The target is an ATPase from Actinomycetes, or possibly one domain of it. Its binding site spans strands, loops and short stretches of helix, mixing aromatic and aliphatic side chains with polar and acidic ones.

Target sequence: MSTTKRYVVTRRIHAAPQDVFRVLADPARHKDTEPGDWVRDAIDPQPITDTGQIFAINMFLEQAGGHYVMHNRVTEYDEDRTIAWEPGLLDDAGNHSPGGWFWRYDLQPDGDATAVTLTYDWTDTPQSFADQIGGMPPFPEQFIAESLATLDRAVR

Starting design, an 89-residue helical minibinder: SNRSEAIKALLEEVKKILTPEQAKPVVELAERLLKREPTLQDLARFLLEVVKNATEEQQNEVFAYIRREAANGGPAAPFVPVSYMFMYP

Predicted complex (target, then binder):
Amino acid sequence: MSTTKRYVVTRRIHAAPQDVFRVLADPARHKDTEPGDWVRDAIDPQPITDTGQIFAINMFLEQAGGHYVMHNRVTEYDEDRTIAWEPGLLDDAGNHSPGGWFWRYDLQPDGDATAVTLTYDWTDTPQSFADQIGGMPPFPEQFIAESLATLDRAVR
Amino acid sequence: SNRSEAIKALLEEVKKILTPEQAKPVVELAERLLKREPTLQDLARFLLEVVKNATEEQQNEVFAYIRREAANGGPAAPFVPVSYMFMYP
Repeated sequence: MSTTKRYVVTRRIHAAPQDVFRVLADPARHKDTEPGDWVRDAIDPQPITDTGQIFAINMFLEQAGGHYVMHNRVTEYDEDRTIAWEPGLLDDAGNHSPGGWFWRYDLQPDGDATAVTLTYDWTDTPQSFADQIGGMPPFPEQFIAESLATLDRAVR
Repeated sequence: SNRSEAIKALLEEVKKILTPEQAKPVVELAERLLKREPTLQDLARFLLEVVKNATEEQQNEVFAYIRREAANGGPAAPFVPVSYMFMYP
């Protein structure tokens, strides 16, 4: 039994669940929901409406060697309640190979606001990759809190 | 190119580490990727394909090789920075 490896952070965001969900379900908005500038413009963005959809995000990270494309496959979709995706890569046939980590947002109504819980889980990321970059993840849990603060600003 | 040489170098080492059966999809991917100038994305695809077809011990051997290449300025050195793609959003 492997140890579960995840950060879980909740933030009360002053917007209705459907307004928060609309931003999360819109890949064109994802560059505005993360701190820093490593998440960039989506490629030919389409709204997320179901599990199994793949959306592509231009990424930039100098430590990785510059620009790359991350293909995110939607793994959970429960309108206004839950959305999750697993980053990965596509082969030439369009098959998705996930890297073993995922992002998950759970939305709970809280009066005129929403309690948004973000889970970043890397339990299934191969240990060899984690060891190569000095353990895991290469950011602290505070980064997840900052991601939620950035989402809060993007929805308002 | 540096990226073409990186794929070739890693492929030759991987063929020593993996069984022929494990290596088959890796060899096929390398052949397709080397038909054009590989991108950073292509290096990541190749590395992930190696890892998917390798046991944990074989993966450790592959990454030990990559680290030695980086330390010595060898052609497979570009696979070190590629590993960061698998941990960032």

All the structures and binding effects described here are computed, and none has been measured. Each variant is made from the current lead, the best design up to that point, and compared with it.

What happens with R to F at position 67, where the arginine in binder helix 4 hydrogen bonds to target Q132? Predicted affinity is far lower, and the starting design remains the lead. The variant cannot be placed reliably on the target, so its contacts are unknown. Trading a hydrogen bond donor for a nonpolar ring may be part of the cost.

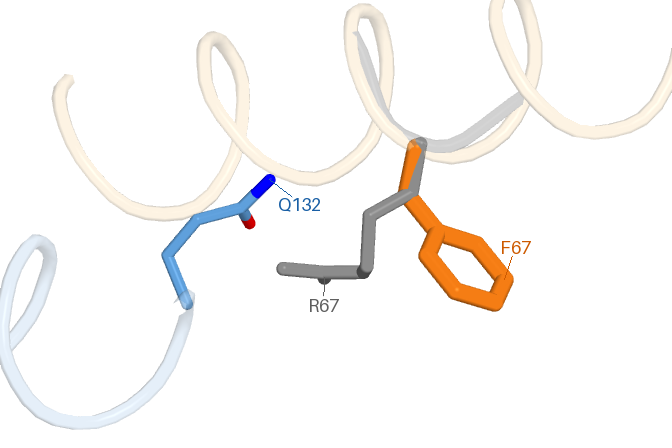
R to F at position 67, overlaid on the earlier design's pose near target Q132, with the old side chain gray, the new one orange and target residues blue. The close-ups each come from a single predicted structure, whose polar contacts are dashed; the text goes by what most predictions agree on, which may be fewer bonds.

Binder L40, in helix 3, rests against target G65 and G66, so what does L to Q at position 40 do? Predicted affinity is essentially unchanged, and the mutation is not kept. The glutamine hydrogen bonds to the backbone of target A64, which may offset the lost packing, although contacts also shift elsewhere.

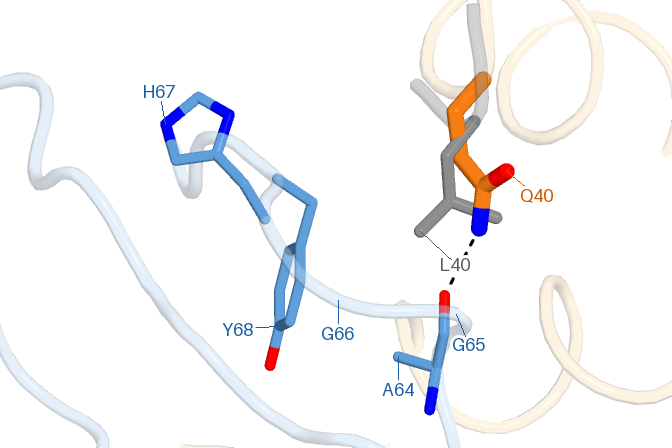
L to Q at position 40, beside target A64, G65 and G66.

How does Y to R at position 88 fare, replacing a tyrosine in the binder's terminal loop that lies against target W38 and F139? It is predicted to impair binding. The arginine meets target M59 and W103 instead, and binder M87 loses its backbone hydrogen bond to target Y120. These largely nonpolar neighbors probably suit a long, charged side chain poorly.

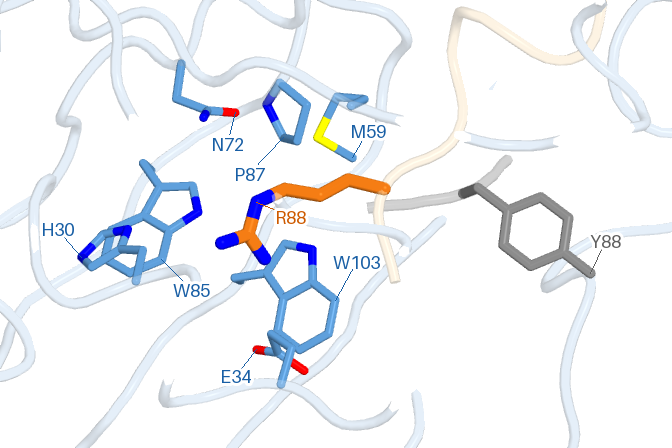
Y to R at position 88, with target E34, M59 and W103.

What follows from V to F at position 51, in binder helix 3, where the valine touches target P126 and F129? Predicted affinity is lower. The ring keeps only the F129 contact, while binder L47 and L40 lose packing along the same helix. The extra bulk may disturb how the helix sits.

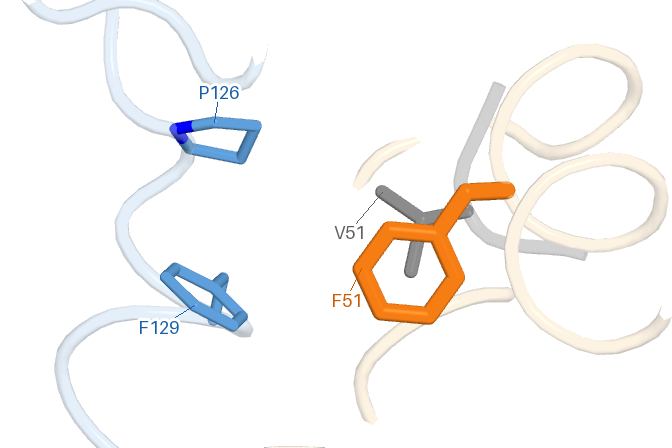
V to F at position 51, next to target P126 and F129.

Binder F86, in helix 5, nestles among target L89, W101 and F129, so how does F to L at position 86 compare? This variant has lower predicted affinity. Leucine still reaches target W101 and F129 but not L89, suggesting that it fills this hydrophobic space less fully than the broad ring.

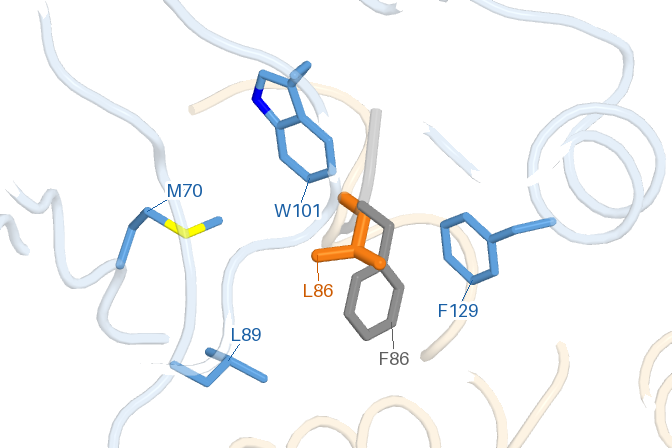
F to L at position 86, among target L89, W101 and F129.

What about S to M at position 83, a helix 5 residue of the binder that touches target Q132? The mutation is predicted to impair binding. Methionine keeps that contact and adds target F129, but binder R45 loses its hydrogen bond to the target L90 backbone and binder M87 leaves target T125. Accommodating the longer side chain may cost more than its packing returns.

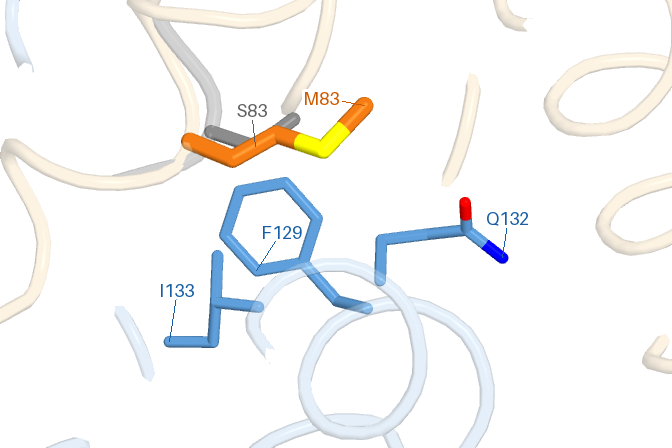
S to M at position 83, near target F129, Q132 and I133.

In binder helix 3, Q41 lies against target V69 and hydrogen bonds to its backbone. What is the effect of Q to R at position 41? Predicted affinity is much lower. The arginine gives up both interactions and only grazes target H71, and the salt bridge from binder R32 to target D92 disappears. Arginine is probably too long to make the same backbone bond.

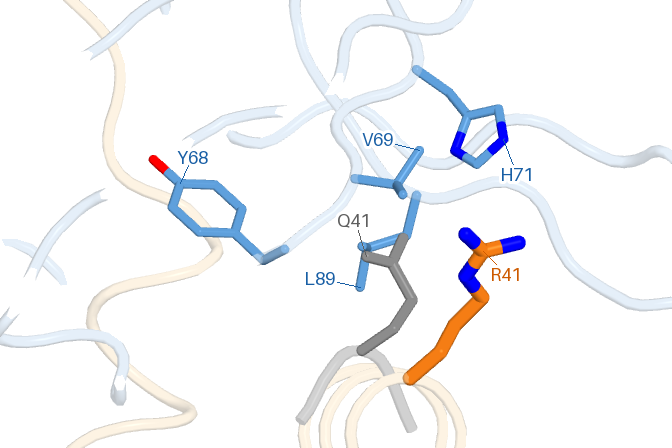
Q to R at position 41, with target Y68, V69 and H71.

Does Q to N at position 59 matter, given that this glutamine in binder helix 4 hydrogen bonds to target S128? Predicted affinity stays about level, and the current lead stands. The shorter amide hardly reaches S128, but binder E56 picks up contacts with target P126 and Q127, which may compensate.

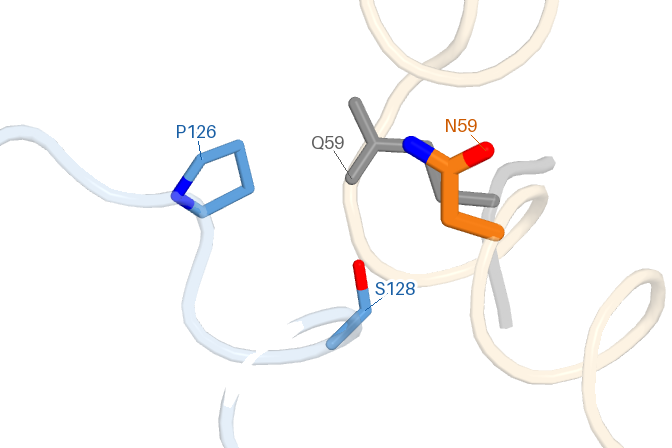
Q to N at position 59, beside target P126 and S128.

What comes of F to S at position 63, where the ring in binder helix 4 covers target S128, F129 and Q132? Predicted binding is about the same, so the phenylalanine stays. Serine touches target S128 and hydrogen bonds to its backbone, while binder R67 and S83 gain interactions with target Q132. These gains plausibly balance the loss of the ring.

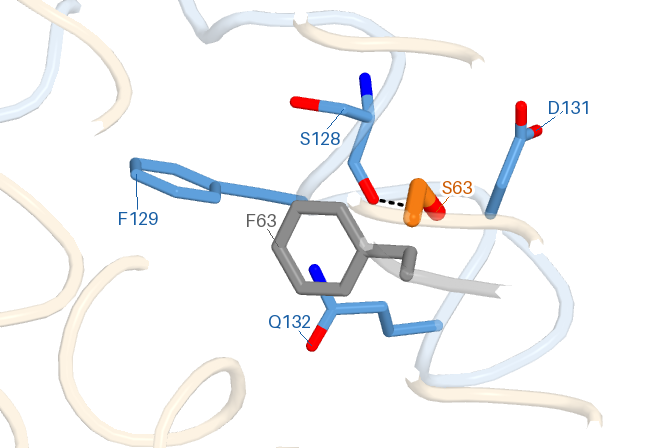
F to S at position 63, with target S128, F129 and Q132.

How does the binder respond to Y to S at position 88, replacing the loop tyrosine that contacts target W38 and F139? Predicted affinity is far higher, and this variant becomes the current lead. Serine still touches target W38, hydrogen bonds to target Y68, and makes a backbone hydrogen bond to target W101. Its binder neighbors M87 and P89 gain contacts with target A130 and V39, respectively. A small polar residue seems to let the tail settle in a way that neither tyrosine nor arginine allows.

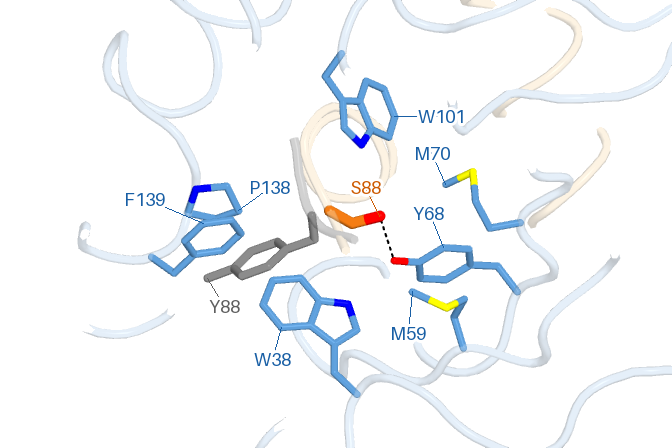
Y to S at position 88, among target W38, Y68, W101 and F139.

With binder S88 in place, what does F to L at position 63 do, where the ring meets target S128, F129 and Q132? It is predicted to impair binding. Leucine retains target S128 and Q132 but misses F129. A likely reading is that it loses aromatic packing without supplying the hydrogen bond that serine offers.

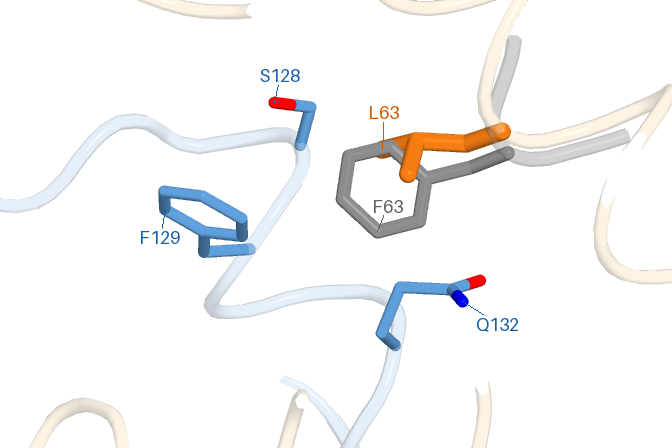
F to L at position 63, facing target S128, F129 and Q132.

What results from F to K at position 86, the binder ring seated against target L89, W101 and F129? Predicted affinity is far lower than for the current lead. Lysine runs alongside target W101 and F129 but loses L89, and binder R45 and L47 also lose contacts. Burying a charge among these nonpolar groups probably explains why it fares worse than leucine.

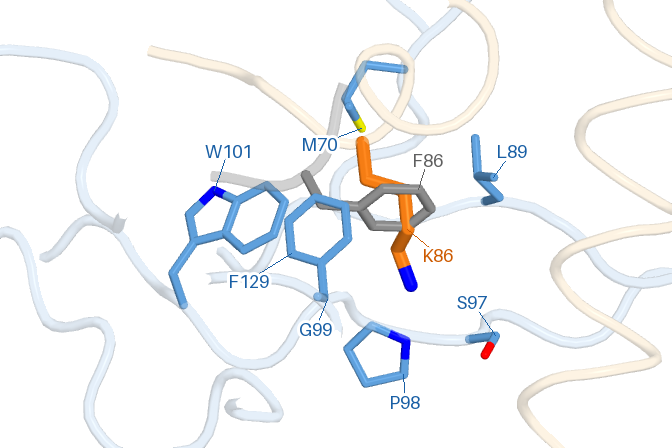
F to K at position 86, with target L89, W101 and F129.

And Q to N at position 41, where the binder's glutamine touches target V69 and bonds to its backbone? This mutation is predicted to improve binding and joins S88 in the current lead. Asparagine preserves both interactions. Binder A44 now meets target L89 and binder P89 meets target F139, though binder L48 and F86 give up some packing. The shorter amide may draw helix 3 closer while keeping the bond that arginine loses.

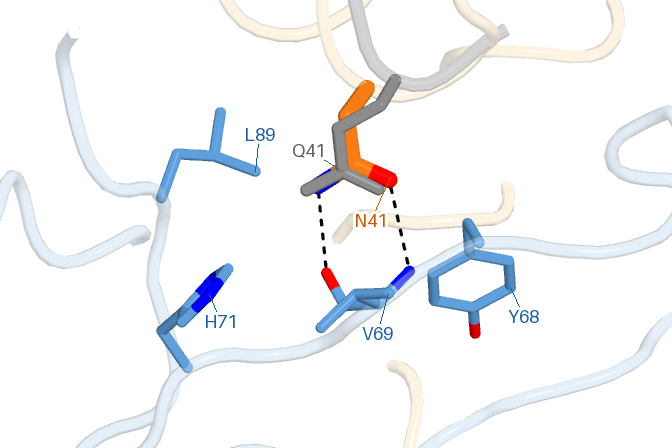
Q to N at position 41, near target Y68, V69 and L89.

Binder A44, in helix 3, touches target L89, so what does A to V at position 44 bring? Predicted affinity is much lower, and alanine is retained. Valine also touches target L89, but binder V51 parts from target P126, binder Q59 loses its bond to target S128, and binder P89 leaves target F139. The branched side chain may wedge the surfaces apart, and valine also favors helices less than alanine does.

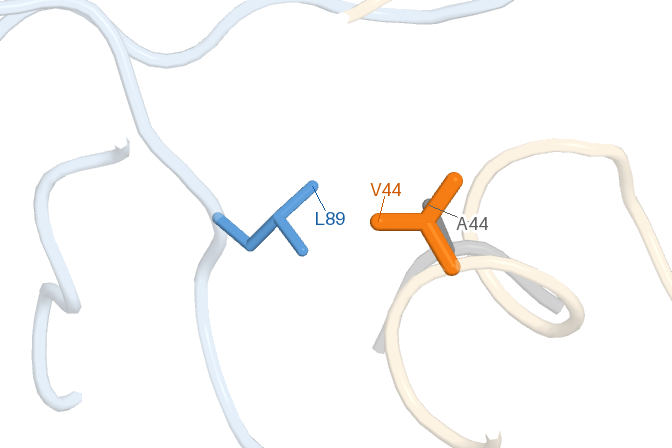
A to V at position 44, against target L89.

How does F to Y at position 63 play out, at the binder ring that lies on target S128, F129 and Q132? The variant shows lower predicted affinity. Tyrosine keeps the same partners, so the local contacts do not explain the result. Farther away, binder L47 loses target F129 and binder Y84 loses target P138, which could reflect a small shift in pose.

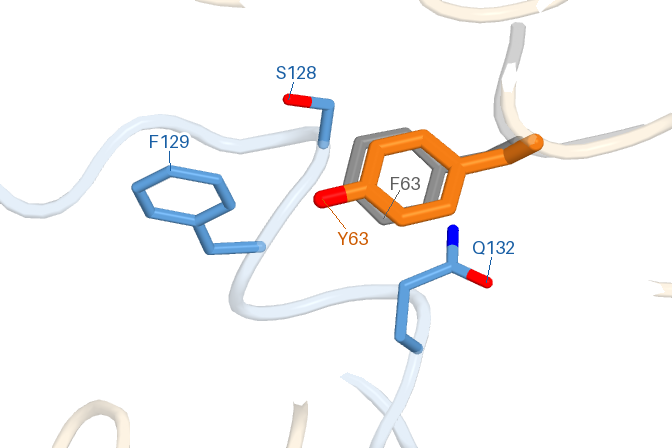
F to Y at position 63, alongside target S128, F129 and Q132.

Binder M87, in helix 5, makes a backbone hydrogen bond to target Y120 and sits among target W122, T125, A130, I133, M136 and P137. What does M to F at position 87 do? Predicted affinity is higher, and the mutation is carried forward. The ring loses the target Y120 bond and the M136 contact, keeps the other partners, and adds target F129 and P138. Binder S83, Y84 and S88 gain packing too, although the tail sheds some contacts. A rigid aromatic ring probably fills this hydrophobic pocket better than flexible methionine.

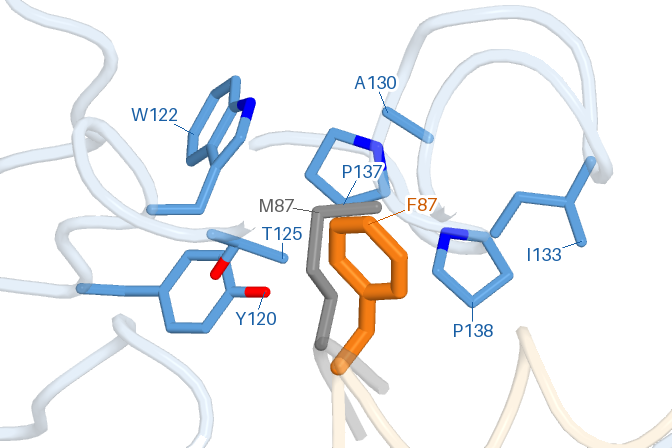
M to F at position 87, surrounded by target Y120, W122, I133, P137 and P138.

The best design overall combines Q to N at position 41, M to F at position 87 and Y to S at position 88. Its predicted affinity is far higher than that of the starting design, and its interface is modelled with confidence.

Final sequence: SNRSEAIKALLEEVKKILTPEQAKPVVELAERLLKREPTLNDLARFLLEVVKNATEEQQNEVFAYIRREAANGGPAAPFVPVSYMFFSP

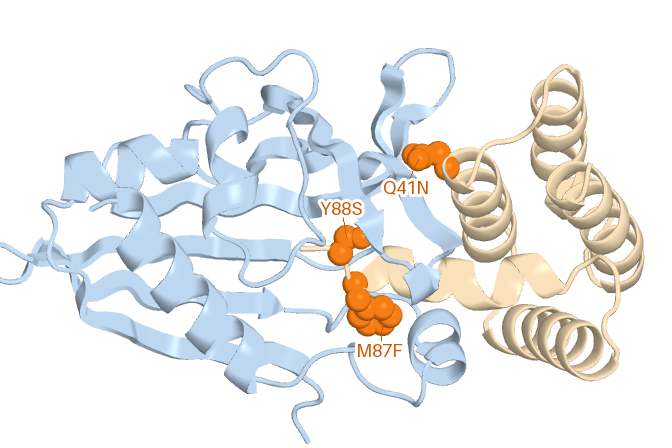
The whole final complex, with the target pale blue, the binder pale orange and the side chains that differ from the start as orange spheres.

Against this target, the predictions favor an aromatic end to helix 5 followed by a small polar residue. Binder F86 lies against target L89, W101 and F129, and binder F87 fills the pocket around target W122, I133 and P137. Binder S88 hydrogen bonds to target Y68 and makes backbone bonds to target W101 and W103. Along binder helix 3, compact side chains are preferred: a short amide at 41 for the target V69 backbone, alanine at 44 and valine at 51. Binder R32 and R45 form salt bridges with target D92, though neither is tested by mutation. On binder helix 4, the predictions support keeping R67 and F63, with serine an even trade at 63 in the starting design. Glutamine at 40 and asparagine at 59 are likewise tolerated there.

The binder mutations predicted to cost most are lysine at 86, arginine at 41, valine at 44 and phenylalanine at 67. The predictions also discourage arginine at 88, leucine at 86, leucine or tyrosine at 63, and the added bulk of phenylalanine at 51 or methionine at 83.